# A nanobody against a cupin barrel protein

The nanobody covers a patch of loops and strands on a Cupin 2 conserved barrel domain-containing protein from the Closterium peracerosum-strigosum-littorale complex. This surface offers aromatic rings, exposed backbone and several polar or charged side chains. All structures here are computer models, and every effect on binding is predicted from them rather than measured.

Target sequence: MCFTERPVVQKINKLYQENFGFGGLVHVTLSGAVHHGNKGVEVWLQTFAPGYATNVRSQEQDTVVVVLRGEGALRFRPNHTDHVSPAPFESTPFRANSTVIIPRNTVHQLVNSSKKRLQFLHIFGKPPIRFREFASWEEAQGKKVFPGPFDRKCLPGSFFGGHRASPSQDM

Starting nanobody: DVQLQESGGGLVQAGGSLRLSCAASGSSLSFSSMGWWRQAPGKEREFVARISHNGGTYLADSVKGRFTISIDSAENTLALQMNRLKPEDTAVYYCFAQSVDEYWGQGTQVTVSS

Modelled complex:
Amino acid sequence: MCFTERPVVQKINKLYQENFGFGGLVHVTLSGAVHHGNKGVEVWLQTFAPGYATNVRSQEQDTVVVVLRGEGALRFRPNHTDHVSPAPFESTPFRANSTVIIPRNTVHQLVNSSKKRLQFLHIFGKPPIRFREFASWEEAQGKKVFPGPFDRKCLPGSFFGGHRASPSQDM
Amino acid sequence: DVQLQESGGGLVQAGGSLRLSCAASGSSLSFSSMGWWRQAPGKEREFVARISHNGGTYLADSVKGRFTISIDSAENTLALQMNRLKPEDTAVYYCFAQSVDEYWGQGTQVTVSS
Repeated sequence: MCFTERPVVQKINKLYQENFGFGGLVHVTLSGAVHHGNKGVEVWLQTFAPGYATNVRSQEQDTVVVVLRGEGALRFRPNHTDHVSPAPFESTPFRANSTVIIPRNTVHQLVNSSKKRLQFLHIFGKPPIRFREFASWEEAQGKKVFPGPFDRKCLPGSFFGGHRASPSQDM
Repeated sequence: DVQLQESGGGLVQAGGSLRLSCAASGSSLSFSSMGWWRQAPGKEREFVARISHNGGTYLADSVKGRFTISIDSAENTLALQMNRLKPEDTAVYYCFAQSVDEYWGQGTQVTVSS
């Protein structure tokens, strides 16, 4: 049985850690529908290496990001576009001890342009998380990504590296 | 500093197949995704396919069912298998990697003859 509906206490360092982006993204699902049967919220702990940026994306859930360490920026598509504006997105910096509020269906990108690791919590309403990915900032609708990239299958314990034939994780 | 190098382009008859490769090299390879864009003569560059670091794929409608994108994580190489090629697929194909900075290869020519 991959999950239990009983209350549990978990040590974060004992949870399954996924390494992505050639080591540029470290992801831990702290609570999710597949791992934990949590149908109300999904919570990730993520660490971005210097230079890592997400795809340009949106999700149907409201999102709160709590920045724990480091700094980065939120890029987002404005609600209306000035057709004479050269910029396809606005950018707002953030640092540790900030919250980043991302309304549902906002096309956005999280970036770490600093020389230090960036670590934060993502908190989503109602899993499963329904993403759209955009080939460019100008693409109108994006393409659905489902099932989402994380919390896709039950991964018990302290395994690394997803579906690789041989282990290649470090971090 | 990141460099992307494409290979595998060439001339092929309609209905044929080609496999493009893209090798990424450099001191820091922190990509959320890699993919392919193409540019036909007189046209704007268009999206072809993307694979995210977690294995999720995203293909343009015009190539869905014919093209397959994959990554060999052991060799840090991106591949595009192109089957049932049409003359409309003729273009320069560019490898792309998503980071804070966007990285592009120099392009490889694919020509599909009737």

Residues are numbered sequentially along each chain, without an antibody numbering scheme. At the start, the binder's first loop, CDR1, lies against target F22 and the stretch from Y52 to N55. CDR2 reaches target F20, E133 and P149, CDR3 meets target G51, and the framework rests on target A135. Mutations are always in the binder, and each design is built from and compared with the best design so far.

## The binder loops around target G51 to N55

What does S30A/S33P do in CDR1?

It is predicted to bind far more weakly than the starting design. Binder S30 originally rests against target Y52, and binder S33 hydrogen-bonds to target N55. Proline has no hydroxyl and constrains the backbone, which may disturb this loop, but the variant has no reliable pose in which to check. Neither mutation is kept.

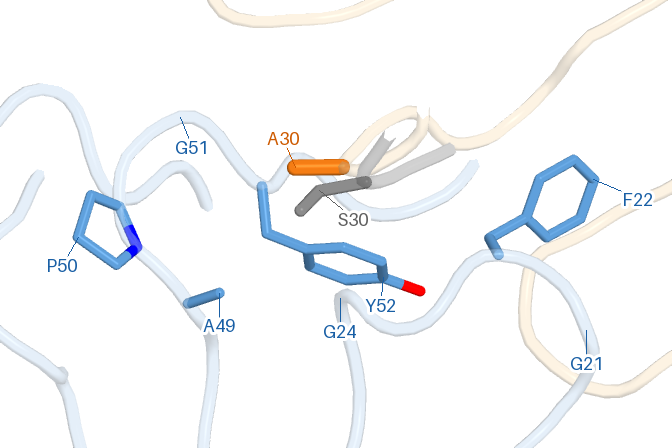
The S30A site near target P50, G51 and Y52, with the old side chain in gray, the new one in orange and target residues in blue. These views use one predicted model apiece and draw its polar contacts as dashes; the discussion ignores those that don't recur across predictions.

How does the complex respond to S32N/S99R?

Predicted affinity falls steeply, so the starting design stays. Binder S32 fits against target Y52 and T54 while hydrogen-bonding to target N55 and the A53 backbone. Binder S99 bonds to the backbone of target G51. Larger side chains may not fit where these serines approach the target's main chain, although the variant cannot be placed with confidence.

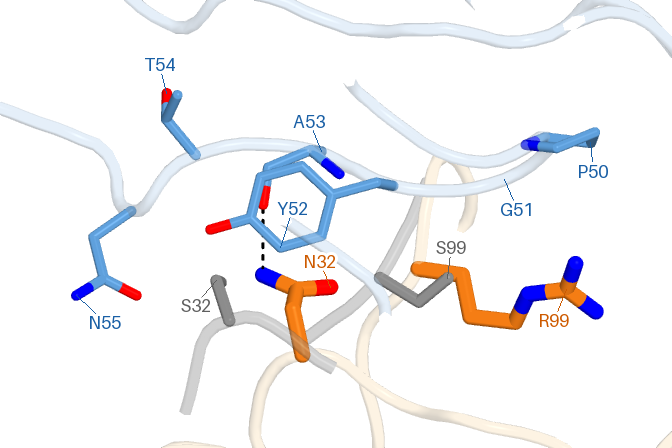
S32N and S99R beside the target stretch from P50 to N55.

What about L29F/S52A/S99G, with a mutation in each loop?

The combination is predicted to destabilize the complex greatly and is dropped. Binder L29 only grazes target F22, whereas binder S52 and S99 hydrogen-bond to target N55 and G51, respectively. Alanine and glycine remove those serines' hydroxyls, a possible cost, but the new contacts are too uncertain to read.

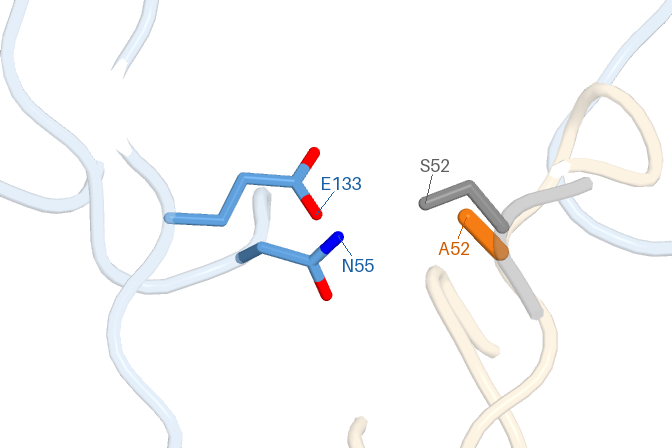
S52A with target N55 and E133.

## CDR2 beside target F20

What follows from H53D/N54G?

The nanobody is predicted to bind more tightly, and this becomes the best design so far. Binder D53 keeps the histidine's contact with target F20 and its hydrogen bond to target Y52, but no longer packs against target L25. Binder G54 gives up the asparagine's packing against target F20 and P149 and its bond to the P149 backbone. Elsewhere, binder W37 gains contact with target S136, while binder S30 eases away from target Y52.

The contacts, mostly losses, do not explain the gain. Smaller residues and glycine's flexibility may let the loop turn more comfortably.

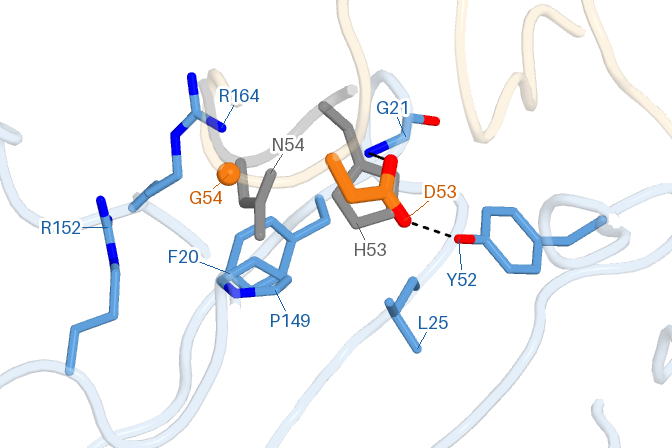
H53D and N54G among target F20, L25, Y52 and P149.

## CDR1 and CDR3 around target F22 and G51

With H53D/N54G in place, how does L29G/S32M fare?

Predicted binding is much weaker, and the pair is discarded. Binder L29 has only a glancing contact with target F22, but binder S32 hydrogen-bonds to target A53 and N55. Methionine is longer and lacks a hydroxyl, so it plausibly suits this polar site poorly. No dependable pose emerges, and the glycine could also contribute by loosening CDR1.

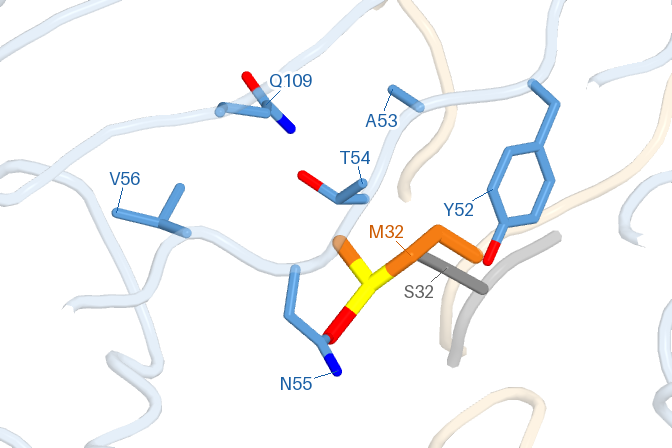
S32M next to target Y52, A53, T54 and N55.

Does S28N/F31L make a difference?

Predicted affinity falls, so neither mutation is carried forward. Binder residue 28 stays at the fringe near target P50, and binder L31 still lies against target F22, as the phenylalanine does. Binder S30 gains a hydrogen bond to the backbone of target P50, while binder S32 and S99 lose theirs to the backbone of target N55 and G51. Exchanging a flat ring for a branched side chain may shift how the loops sit.

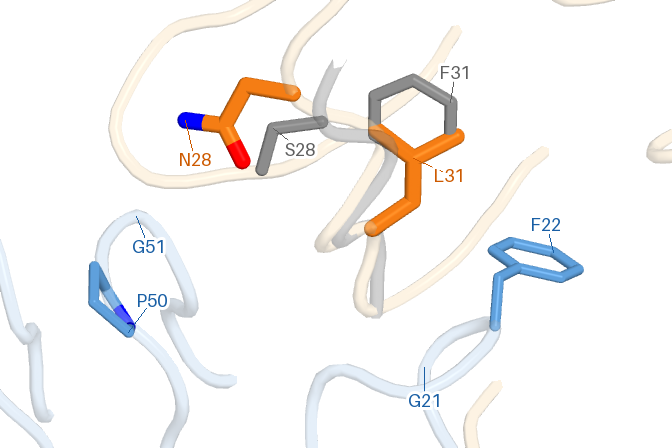
F31L and S28N with target G21, F22, P50 and G51.

What is the effect of L29F/Q98A/V100Q?

These mutations are predicted to destabilize the complex severely and are left behind. Binder L29 and Q98 make only light contacts beforehand. Binder V100 is more engaged, pairing its backbone with that of target G51 and packing against target G51 and S113. A long, polar glutamine may fit badly there, but without a trustworthy pose the cause remains open.

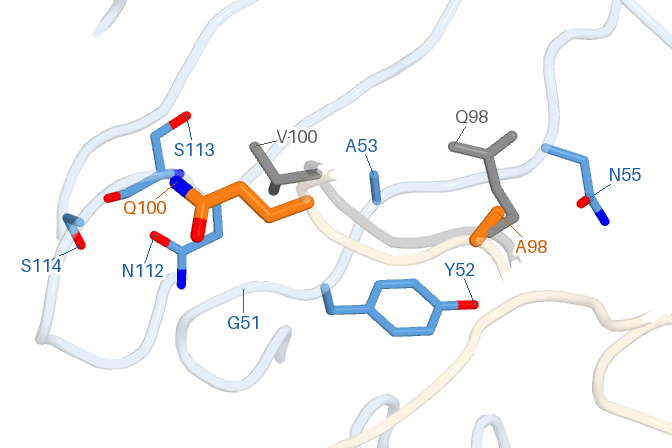
V100Q and Q98A, laid onto the earlier design's pose, near target G51, A53, N55 and S113.

How does CDR1 take F31W/S33V?

The design is predicted to bind far more weakly and is set aside. Binder W31 still meets target F22, while binder V33 replaces the serine's hydrogen bond to target N55 with simple packing. Binder S30 and S32 gain contacts, but framework W37 and F47 lose their packing against target A135, and W37 also leaves target S136. Extra bulk in CDR1 may tip the framework away from the target.

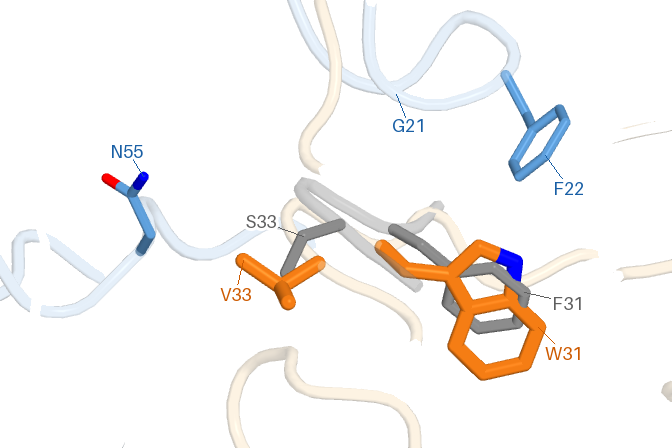
F31W and S33V beside target G21, F22 and N55.

## CDR2 along the target strands and CDR3 at target G51

Where does G56N/V100A lead?

Predicted affinity rises, and both mutations join the best design so far. Binder G56 has no steady contact, whereas the asparagine brushes target V145, P147 and R152. Binder A100 keeps the backbone pairing and packing with target G51, loses the packing against target S113 and gains a hydrogen bond from its backbone to target R75. Binder S99 loses its bond to target G51.

The smaller alanine may let CDR3 settle more easily, though the gain could also come from the asparagine.

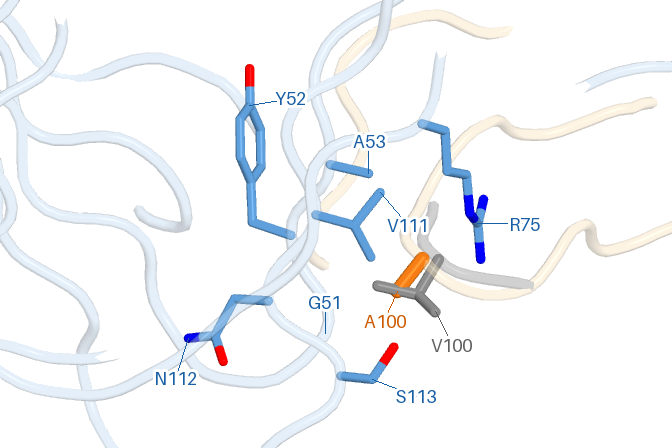
V100A with target G51, R75 and S113.

What happens with S30A/S52N/Y58F?

The set is predicted to stabilize the complex and is carried forward. Binder A30 packs against target Y52, which the serine only skims. Binder S52 by now hydrogen-bonds to target E133, and the asparagine keeps that bond while adding packing. Binder F58 loses the tyrosine's bond to target E133 but still covers target E133, K143 and V145. Elsewhere, binder D53 gains packing against target G21, and binder R50 loses its bond to the backbone of target F134.

Closer packing may outweigh the lost hydrogen bonds. S30A is evidently acceptable here, which points toward the proline as the likelier problem in S30A/S33P.

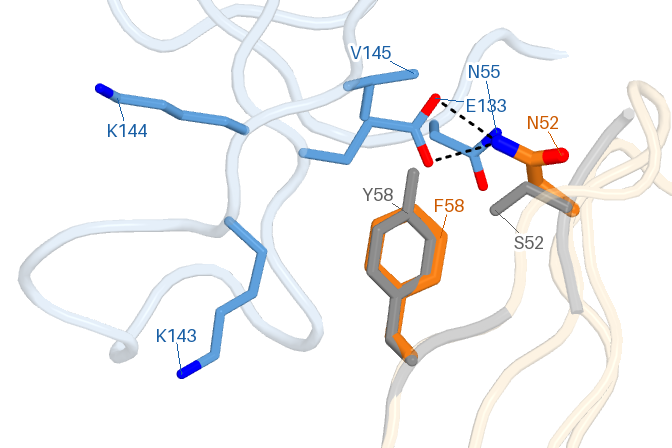
Y58F and S52N near target N55, E133, K143 and V145.

What if G54N/F58Y/A100V restores three starting residues?

Predicted affinity drops sharply, and the reversions are not kept. Binder N54 and Y58 each gain a hydrogen bond to target E133, but Y58 no longer packs against target E133 or V145. Binder V100 regains target S113 and loses the bond to target R75. In CDR1, S32 and S33 lose hydrogen bonds to target N55, suggesting that the new bonds come at the expense of the fit elsewhere.

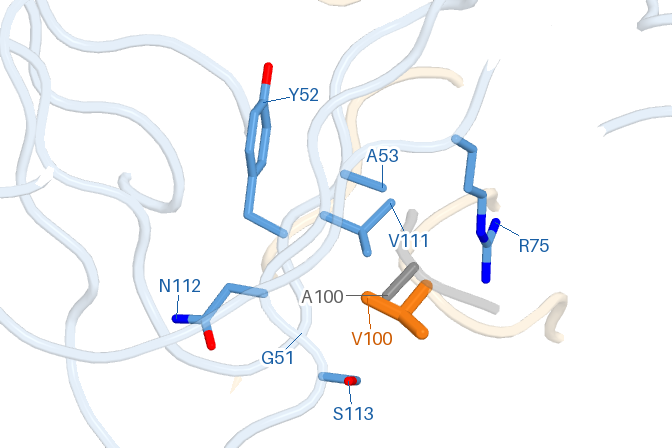
A100V beside target G51, R75 and S113.

How does R50L/F58Y/A100N compare?

It is predicted to bind much more weakly, leaving the best design so far unchanged. Binder R50 forms a salt bridge with target E133 and a hydrogen bond to target N55, and leucine can supply neither. That is a plausible cost, but the other mutations also alter residues that meet target V145 and G51, and the models give no convincing arrangement for the variant.

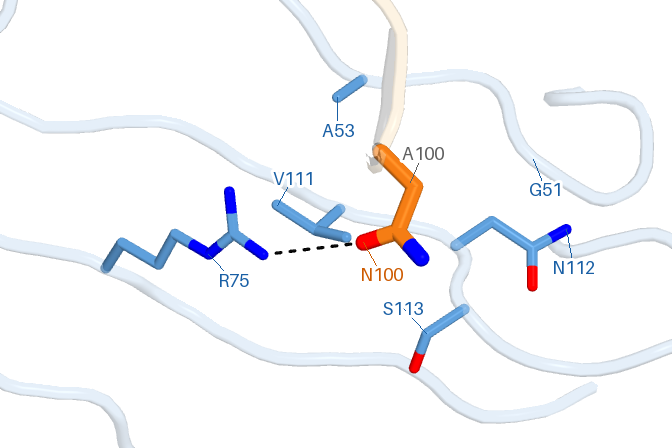
A100N with target G51, A53, R75 and S113.

## Binder position 53 and the target's aromatic patch

What comes of D53H/F58Y/A100V?

The complex is predicted to be strongly destabilized, so these mutations are dropped. Binder H53 keeps target F20 and Y52 and reaches target L25 and F150, but loses the aspartate's packing and hydrogen bond with target G21. Binder Y58 retains packing only against target V145, and binder S32 loses its backbone bond to target N55. Binder V100 keeps the bond to target R75 this time, so losing that bond cannot explain both designs that restore valine.

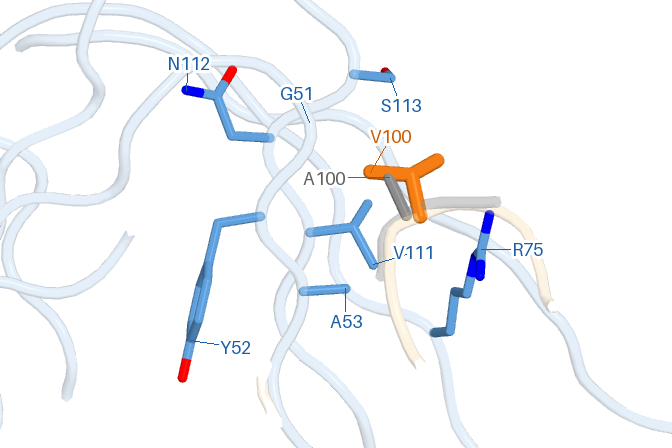
A100V among target G51, Y52, R75 and S113.

What does S32N/D53S bring?

It brings a large fall in predicted affinity and is not retained. Binder N32 touches more of the target stretch from Y52 to N55 than serine does. Binder S53 holds on to target F20 and Y52 but loses target G21, and framework W37 loses its packing against target A135 and S136. As with F31W/S33V, a bulkier CDR1 may gain local contacts while displacing the framework.

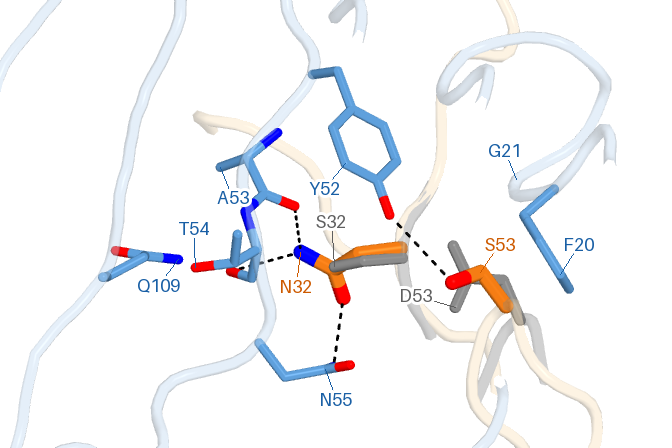
S32N and D53S with target F20, G21 and Y52 through N55.

How does R50S/I51L/D53M affect binding?

The nanobody is predicted to bind far more weakly, and the mutations are discarded. Binder S50 has no steady contact, leaving target E133 and N55 without the arginine, and binder L51 only grazes target F22. Binder M53 lies against target F20, L25 and F150 but lacks the aspartate's hydrogen bonds to target G21 and Y52. Binder S32 also loses its backbone bond to target N55. Added hydrophobic contact apparently does not repay these polar losses.

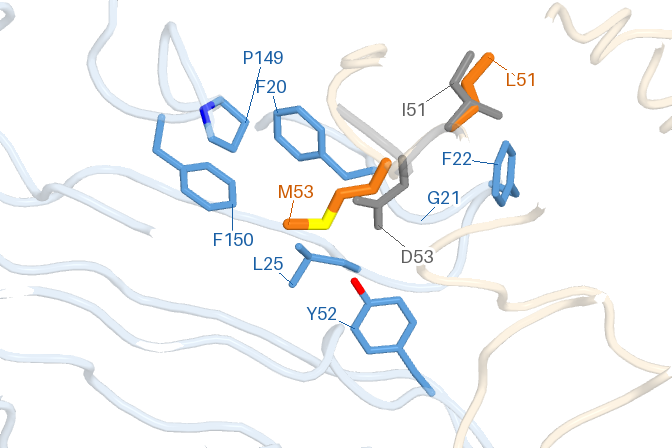
D53M and I51L near target F20, F22, L25, Y52 and F150.

## The whole interface

The best design overall carries S30A/S52N/H53D/N54G/G56N/Y58F/V100A. It is predicted to bind far more tightly than the start, and its interface is modelled with confidence.

Final sequence: DVQLQESGGGLVQAGGSLRLSCAASGSSLAFSSMGWWRQAPGKEREFVARINDGGNTFLADSVKGRFTISIDSAENTLALQMNRLKPEDTAVYYCFAQSADEYWGQGTQVTVSS

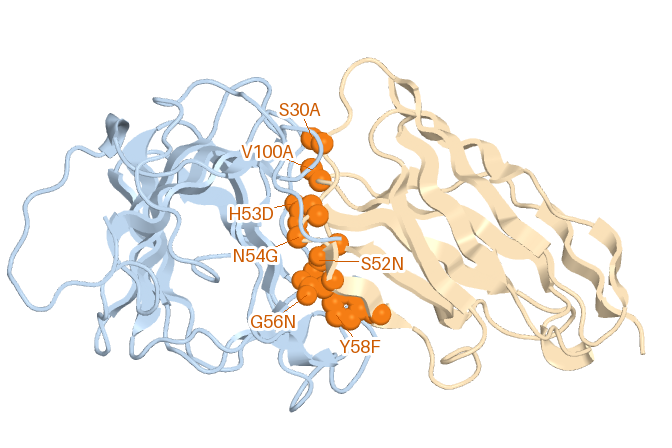
The whole final complex, with the target in pale blue, the binder in pale orange and side chains that differ from the start as orange spheres.

What does this target want from a binder?

Every design changes several residues together, so preferences at single positions are inferences. In CDR1, the predictions favor hydrophobic L29, F31 and M34 around target F22, and small, polar S32 and S33 bonding to target N55. They also favor keeping the aromatic framework residues W37 and F47 against target A135.

In CDR2, they favor a positive R50 and a polar N52 at target E133, with the F58 ring across target E133, K143 and V145. A short hydrogen-bond acceptor, binder D53, suits target G21 and Y52, with a flexible G54 following it in the loop. In CDR3, they favor a small A100 whose backbone meets target G51 and R75.

The predictions disfavor combinations that enlarge binder positions 32 or 33, remove R50, replace D53 or put a larger polar side chain at position 100. Extra contacts at one spot are a poor guide to predicted affinity when they come with losses at target N55 or A135.